# Substitutions in an antibody Fv against an SRPBCC family protein

The target is an SRPBCC family protein from a Planctomycetaceae bacterium.

Target sequence: MEEQVLTVKASPERVYAFFSRPEQLSQAMASIEHCELLPGGKVRWVLEEKVDQGIRFRGDYIVAYDGDGAEHVSWRSVEGNMRNDGDVWIKSLPGGGSEVRYRESVEPELPITPLMARLIKPLVARELRREIIQFLERVRDHLSN

Starting VH and VL, each numbered sequentially along its own chain: VH: QVQLQESGAEVMKPGASVKISCKATGYTFTDYEIEWMKQRPGGGLEYIGEILPKNGSAYYNEKFKGKATFTADTSSNTAYMQLSSLTSEDSAVYYCARRGILRQYWGQGTTLTVSS VL: DIELTQSPATLSVTPGDSVSLSCRASQSVDDYLHWYQQKSHEPPRLLIKYASTRVSGIPSRFSGSGSGTDFTLSINSVETEDFGMYFCGQDDDVPYTFGGGTKLEIK

Predicted complex (target, then binder):
Amino acid sequence: MEEQVLTVKASPERVYAFFSRPEQLSQAMASIEHCELLPGGKVRWVLEEKVDQGIRFRGDYIVAYDGDGAEHVSWRSVEGNMRNDGDVWIKSLPGGGSEVRYRESVEPELPITPLMARLIKPLVARELRREIIQFLERVRDHLSN
Amino acid sequence: QVQLQESGAEVMKPGASVKISCKATGYTFTDYEIEWMKQRPGGGLEYIGEILPKNGSAYYNEKFKGKATFTADTSSNTAYMQLSSLTSEDSAVYYCARRGILRQYWGQGTTLTVSS
Amino acid sequence: DIELTQSPATLSVTPGDSVSLSCRASQSVDDYLHWYQQKSHEPPRLLIKYASTRVSGIPSRFSGSGSGTDFTLSINSVETEDFGMYFCGQDDDVPYTFGGGTKLEIK
């Protein structure tokens, strides 16, 4: 699980719109092959294939998005080969702009034995943390222009 | 529609060996591990171990090393568990399962009775 | 091995009651704790994954909470179809382990 707090120049309303519209989110994500809107507020994400530590993985999963319309957006995995659960909490700042608290839990279902998983789990977690931080840097740039 | 179909109930004598099958349909068999669990009457579940059909790699719970052996036949999409040197302690229901991070699929269970 | 201790062993309740089932781990399993329902002569059915996430199709009266070592499954307004066995299971580290179960039975 990764938690980050960032400050952006965009209003809370613009931040909420950005995170509640996954097709717009995909513009800030570097590793997406496909984003498909599905009935019932669900989205299918298909990621670029990665080969790491000799393991091939392509994320293909469905999440359900939910939100309160203003201050909180959430998503939870419901199908596929990847856990991706997250929350965004948005707070207005004095003088304009927004504080964004971002939480994400990401875990791929890798086709490996439990002993191999124990060995590579720390490395996978480190890589996923790095990708989340890089994504949030792109989001900060997008929402501060 | 993912389905795991196990072989039928077995009645065995002490000292014998038995091979329980788990036929997978509705997904790419080589992409997911198959896990095996034991449940004695009135008891909880015990994880025996698992096999990755793609390459035959397996993990065995230490408690079942020497008792259980896993194999997989990718031409028939069937996983197998062999139990050796049977005793009355092996009498149980045995499940195969594909326990993914989001969804799980369990076989219907195979009842093994070991009696003289 | 990570031991999961479930309590109580049996809950006798009337339909409409609300109940809580406990699962305690011998060491932290983070949120890698899952809840299962098992009815007679059936395989286990996954109810809650990662301590608190309800599986699609599971009624909203089921909820899970906790992290680390202490976990709770709550059933708000028990229905007649809810009677049976409930297990917790962990997949944080091998060997994967299960609790001994809580039997939910009609009073």

All structures and outcomes here come from computation, and none has been measured in an experiment.

## VL Y50S

With VL Y50S, predicted binding deteriorates sharply relative to the starting design, which remains the running best. VL Y50, in CDR-L2, rests against R83 on a target strand. An aromatic ring offers a broad surface for an arginine to lie along, and serine is too small to replace it. The variant cannot be placed reliably on the target, so the ring's importance is an inference.

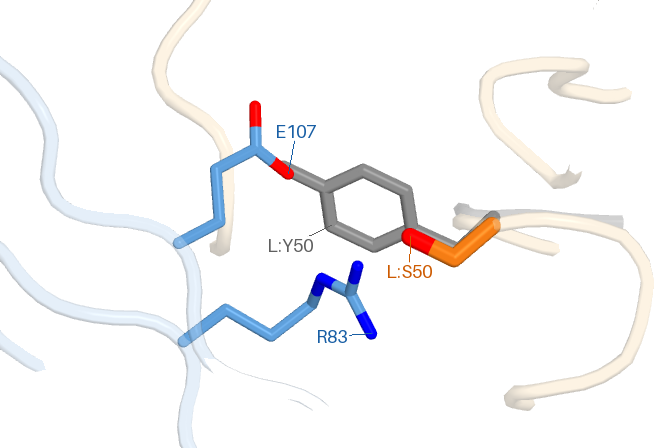
VL Y50S near target R83 and E107, with the old side chain in gray, the new one in orange and target residues in blue. Only one of the repeated predictions is pictured each time, with dashes for its possible hydrogen bonds; the text goes by what most predictions agree on, which may be fewer bonds.

## VH E50Y

Carrying VH E50Y, the binder is predicted to interact far more weakly than the running best. VH E50, in CDR-H2, lies against P114 in a target helix. Tyrosine often pairs well with proline, but here no dependable binding arrangement emerges. There may be too little room for the ring, and the glutamate stays.

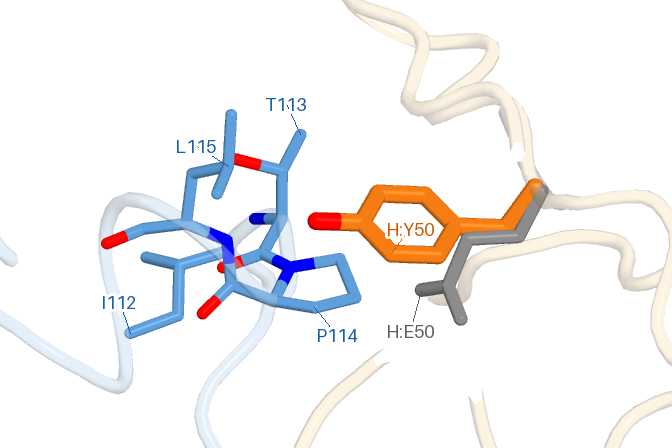
VH E50Y, laid onto the earlier design's pose, with target I112, T113, P114 and L115.

## VL D93E

For the VL D93E variant, the modelled interface binds worse. VL D93, in CDR-L3, forms a salt bridge with target R118. Glutamate keeps the charge but makes no lasting contact, and the neighboring VL V94 loses its backbone hydrogen bond to R118. The extra methylene probably puts the carboxylate out of position, so aspartate is kept.

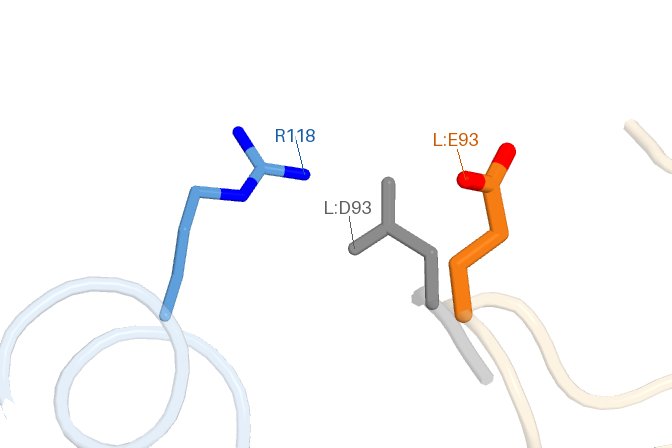
VL D93E beside target R118.

## VH E33P

VH E33P is predicted to help binding. VH E33, in CDR-H1, hydrogen-bonds to the backbone of target I112, whereas proline has no persistent contact with the target. However, VH L52, already against target P111, now also meets I112 and T113. Removing a charged side chain may let this largely nonpolar loop settle closer, repaying the lost hydrogen bond. This design becomes the running best.

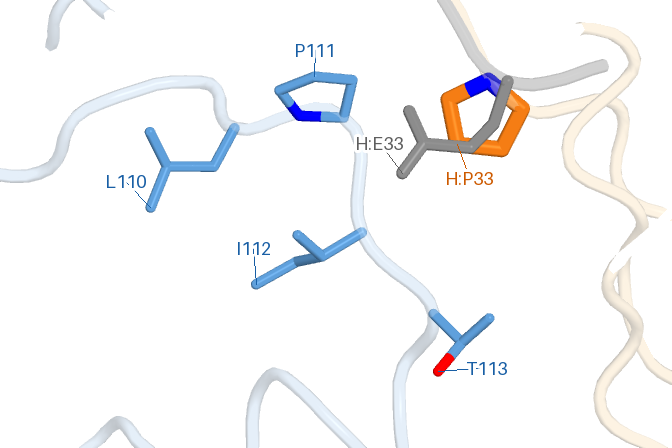
VH E33P beside target L110, P111, I112 and T113.

## VH I101W and VL Y50D

With VH I101W and VL Y50D together, predicted binding deteriorates greatly. In the running best, VH I101 in CDR-H3 contacts target R83, E107 and E109, and its backbone hydrogen-bonds to E109. VL Y50 also leans on R83.

The variant has no trustworthy placement on the target. Tryptophan may crowd the site, and aspartate, though opposite in charge to R83, lacks the tyrosine's flat surface. Neither can be blamed individually, and neither is kept.

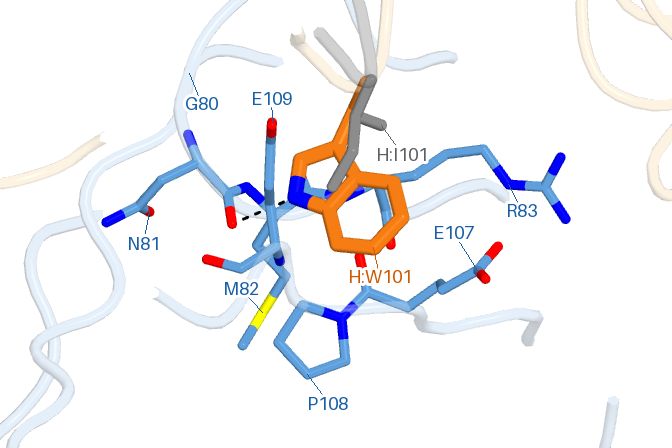
VH I101W with target G80, N81, M82, R83, E107, P108 and E109.

## VL Y96S

Carrying VL Y96S, the binder forms a far weaker predicted interaction than the running best. VL Y96, in CDR-L3, sits against target P114, a typical pairing of an aromatic ring with proline. With serine, the position of the Fv on the target becomes uncertain. The ring likely forms part of a cradle for P114, so it stays.

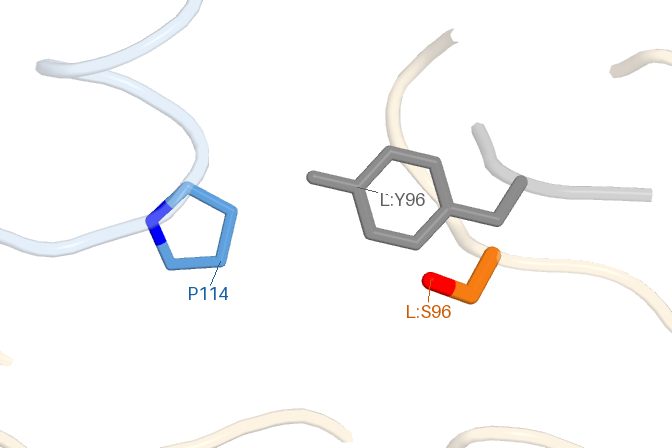
VL Y96S beside target P114.

## VH L102M and VL Y96D

For the variant with VH L102M and VL Y96D, the computed interface binds much worse. VH L102, in CDR-H3, touches target S77, E79 and G80, while methionine touches S77, V78, E79 and R83. VL D96 trades the tyrosine's contact with P114 for a salt bridge to target R118. Elsewhere, VH L52 leaves P111 and VL V94 loses its hydrogen bond to R118.

Losing the ring is a plausible cause, given VL Y96S, but the methionine's share is unknown. Both substitutions are dropped.

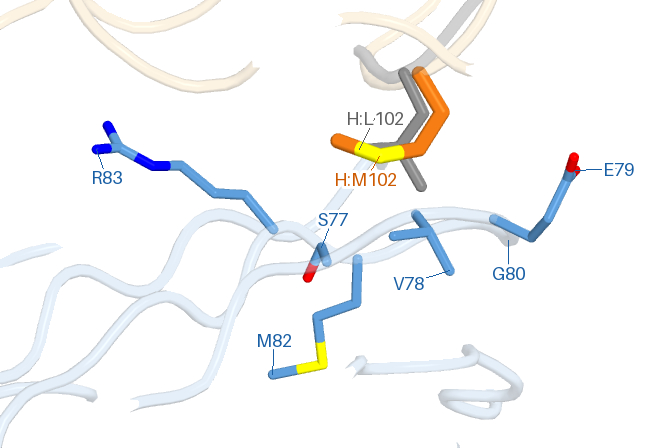
VH L102M with target S77, V78, E79, G80, M82 and R83.

## VL T53R

VL T53R is predicted to hurt binding. VL T53, in CDR-L2, only grazes target R76 and D85. Arginine makes a salt bridge with D85 but also brings its positive charge close to R76. VH I101 gains contact with target N81, while VH L102 leaves G80 and the VL V94 hydrogen bond to R118 disappears.

Repulsion may outweigh the new attraction, which is a reason to check every neighbor of an added charge. Threonine is retained.

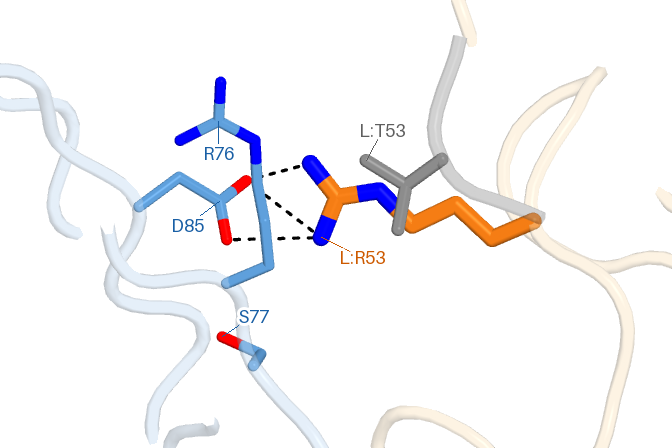
VL T53R with target R76, S77 and D85.

## VH L102P

With VH L102P, predicted binding improves relative to the running best. Proline gives up the leucine's contacts with target S77, E79 and G80 and makes no steady ones itself. Around it, the interface rearranges. VH Y32 shifts from target E109 to G80 and N81, and VH R99 gains a salt bridge with E109. Meanwhile, VH I101 leaves E109 and VH R103 loses its salt bridge with E79.

Proline restricts the backbone, so it may favor a CDR-H3 shape that serves its neighbors better. The new running best carries VH E33P and L102P.

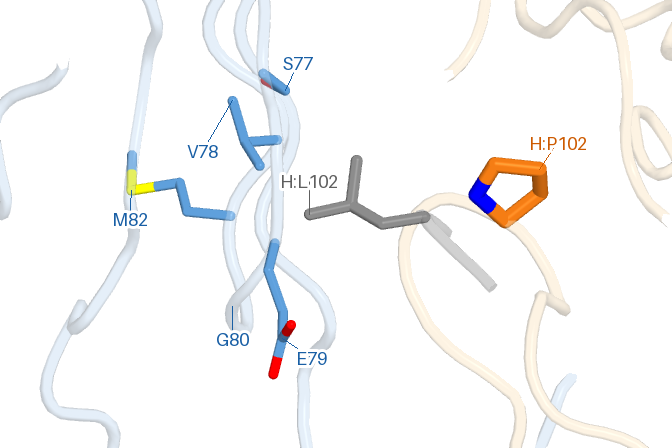
VH L102P with target S77, V78, E79, G80 and M82.

## VL Y50V

Carrying VL Y50V, the binder is expected to interact far more weakly than the running best. Valine still touches target R83, as tyrosine does. There are even gains: VH R98 forms a salt bridge with target E79, VH R99 hydrogen-bonds to the I112 backbone, and VH I101 meets E107.

These contacts do not explain the decline. Together with the serine and aspartate variants, the result suggests that R83 needs the broad ring, and tyrosine stays.

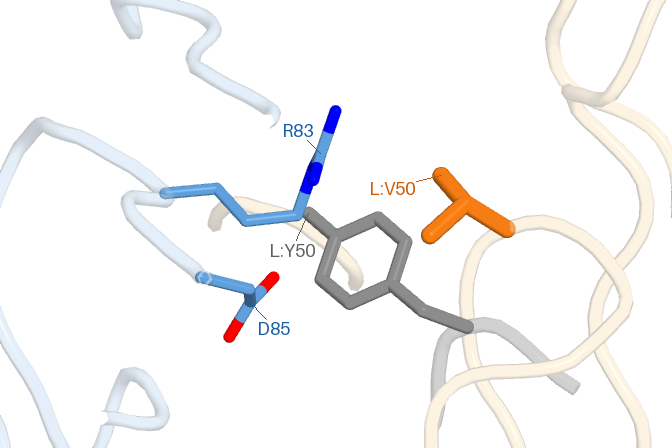
VL Y50V with target R83 and D85.

## VH L52K

For the VH L52K variant, the modelled interface binds worse. In CDR-H2, leucine covers target P111, I112 and T113. Lysine instead forms a salt bridge with E109 and hydrogen bonds to the L110 and I112 backbone.

Elsewhere, VH R98 pairs with target E79, VH I101 meets S77 and VL V94 meets L115. Against that, VH Y32 leaves N81, and the hydrogen bonds from VH Y105 to E79 and VL V94 to R118 vanish. The new polar bonds may not repay the cost of stripping water from lysine and losing nonpolar cover, so leucine is kept.

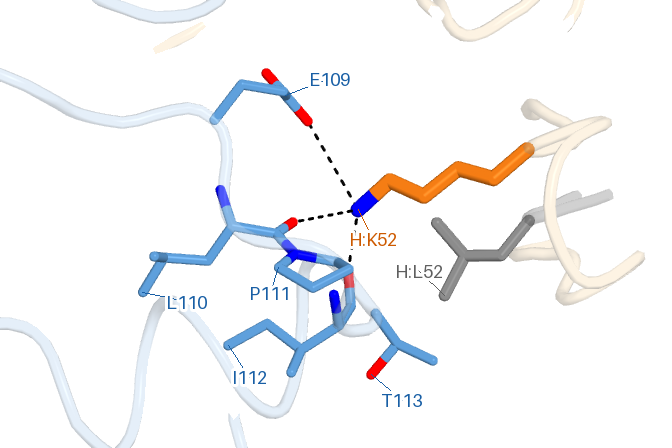
VH L52K with target E109, L110, P111, I112 and T113.

## VH Y59Q

VH Y59Q is predicted to hurt binding. VH Y59, in CDR-H2, lies against target P114 and L115. Glutamine keeps these contacts and adds a hydrogen bond to the L115 backbone, while VH R99 gains hydrogen bonds to the L110 and I112 backbone. However, VL D92 loses its salt bridge with target K121, and VL V94 its hydrogen bond to R118.

A slim polar side chain probably covers this nonpolar part of the helix less well than a ring. The running best is unchanged.

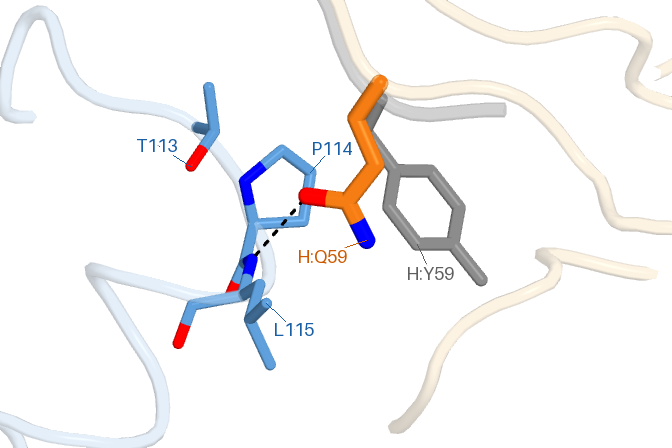
VH Y59Q with target T113, P114 and L115.

## VH R99V

With VH R99V, predicted binding deteriorates steeply. VH R99, in CDR-H3, lies against target E109 and forms a salt bridge with it. Valine has neither the reach nor the charge, and no reliable complex emerges. A long, positive side chain appears to suit this acidic neighborhood, and the substitution is discarded.

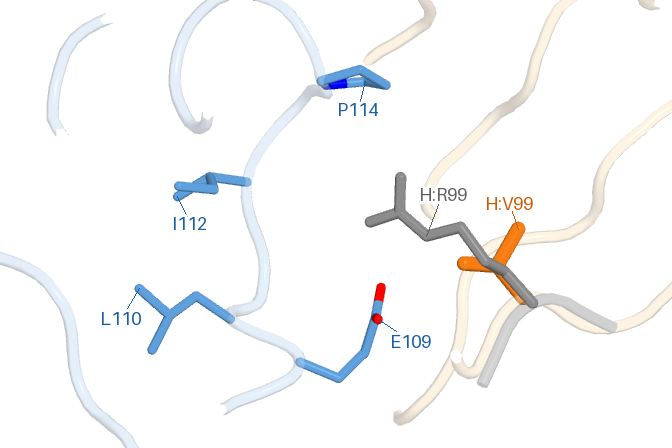
VH R99V, laid onto the earlier design's pose, with target E109, L110, I112 and P114.

## VH L52V and VH G100A

Carrying VH L52V and G100A, the binder forms a predicted interaction that roughly matches that of the running best. Valine preserves the leucine's contacts with target P111, I112 and T113, consistent with a preference for nonpolar residues there. In CDR-H3, VH G100 just brushes target E109, and alanine lightly touches both G80 and E109.

The VL D92 salt bridge to K121 and the VL V94 hydrogen bond to R118 are lost, so their loss need not by itself explain earlier declines. The two substitutions could also offset each other. Neither is carried forward.

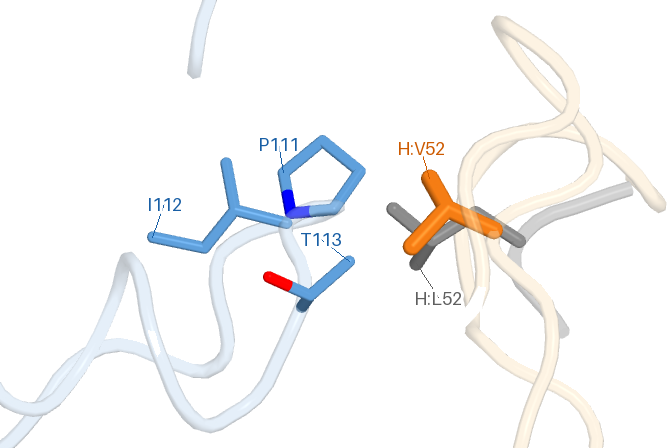
VH L52V with target P111, I112 and T113.

## VH Y32H and VH R99K

For the variant with VH Y32H and R99K, the computed interface binds better. VH Y32, in CDR-H1, lies against target G80 and N81 and hydrogen-bonds to their backbone. Histidine keeps contact with N81 and hydrogen-bonds to E109 instead. VH K99 lacks the arginine's salt bridge and only skims E109 and P114. At target E79, a salt bridge from VH R98 appears as the hydrogen bond from VH Y105 goes.

Histidine may take over as the partner of E109, while lysine, unlike valine, preserves length and positive charge nearby. Neither substitution can be credited alone, and both are kept.

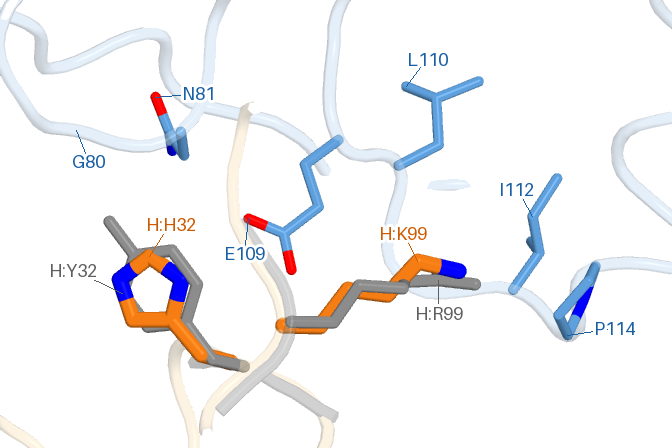
VH Y32H and VH R99K with target G80, N81, E109, L110, I112 and P114.

## The final design

The best design overall carries VH Y32H, E33P, R99K and L102P, with VL unchanged. It is predicted to bind far better than the starting design, and its interface is modelled with confidence.

Final sequences: VH: QVQLQESGAEVMKPGASVKISCKATGYTFTDHPIEWMKQRPGGGLEYIGEILPKNGSAYYNEKFKGKATFTADTSSNTAYMQLSSLTSEDSAVYYCARKGIPRQYWGQGTTLTVSS VL: DIELTQSPATLSVTPGDSVSLSCRASQSVDDYLHWYQQKSHEPPRLLIKYASTRVSGIPSRFSGSGSGTDFTLSINSVETEDFGMYFCGQDDDVPYTFGGGTKLEIK

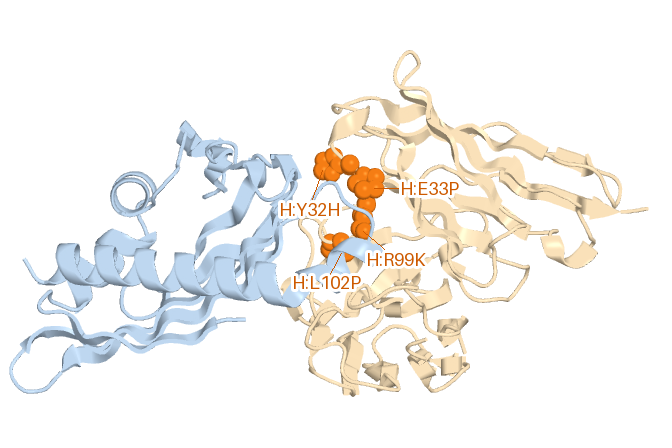
The whole final complex, with the target in pale blue, the binder in pale orange and the side chains that differ from the start as orange spheres.

## What this target wants from a binder

The predictions favor aromatic rings at VL Y50, against target R83, and at VL Y96 and VH Y59, around target P114. They favor a nonpolar side chain at VH 52 over target P111 to T113, and keeping VH I101 against M82 and R83. Proline is favored at VH 33 and 102, apparently for its effect on neighboring contacts.

Around this core, the preferred model pairs VL D31, D92 and D93 with target R83, K121 and R118 respectively, and VH R98 with E79. Near target E109, it has a hydrogen-bonding histidine at VH 32 together with a long, positive residue at VH 99.

The predictions argue against replacing those tyrosines with smaller residues, putting a bulky ring at VH 50, lengthening VL D93, or placing valine at VH 99. They also disfavor lysine at VH 52 and arginine at VL 53, even though each makes a new salt bridge.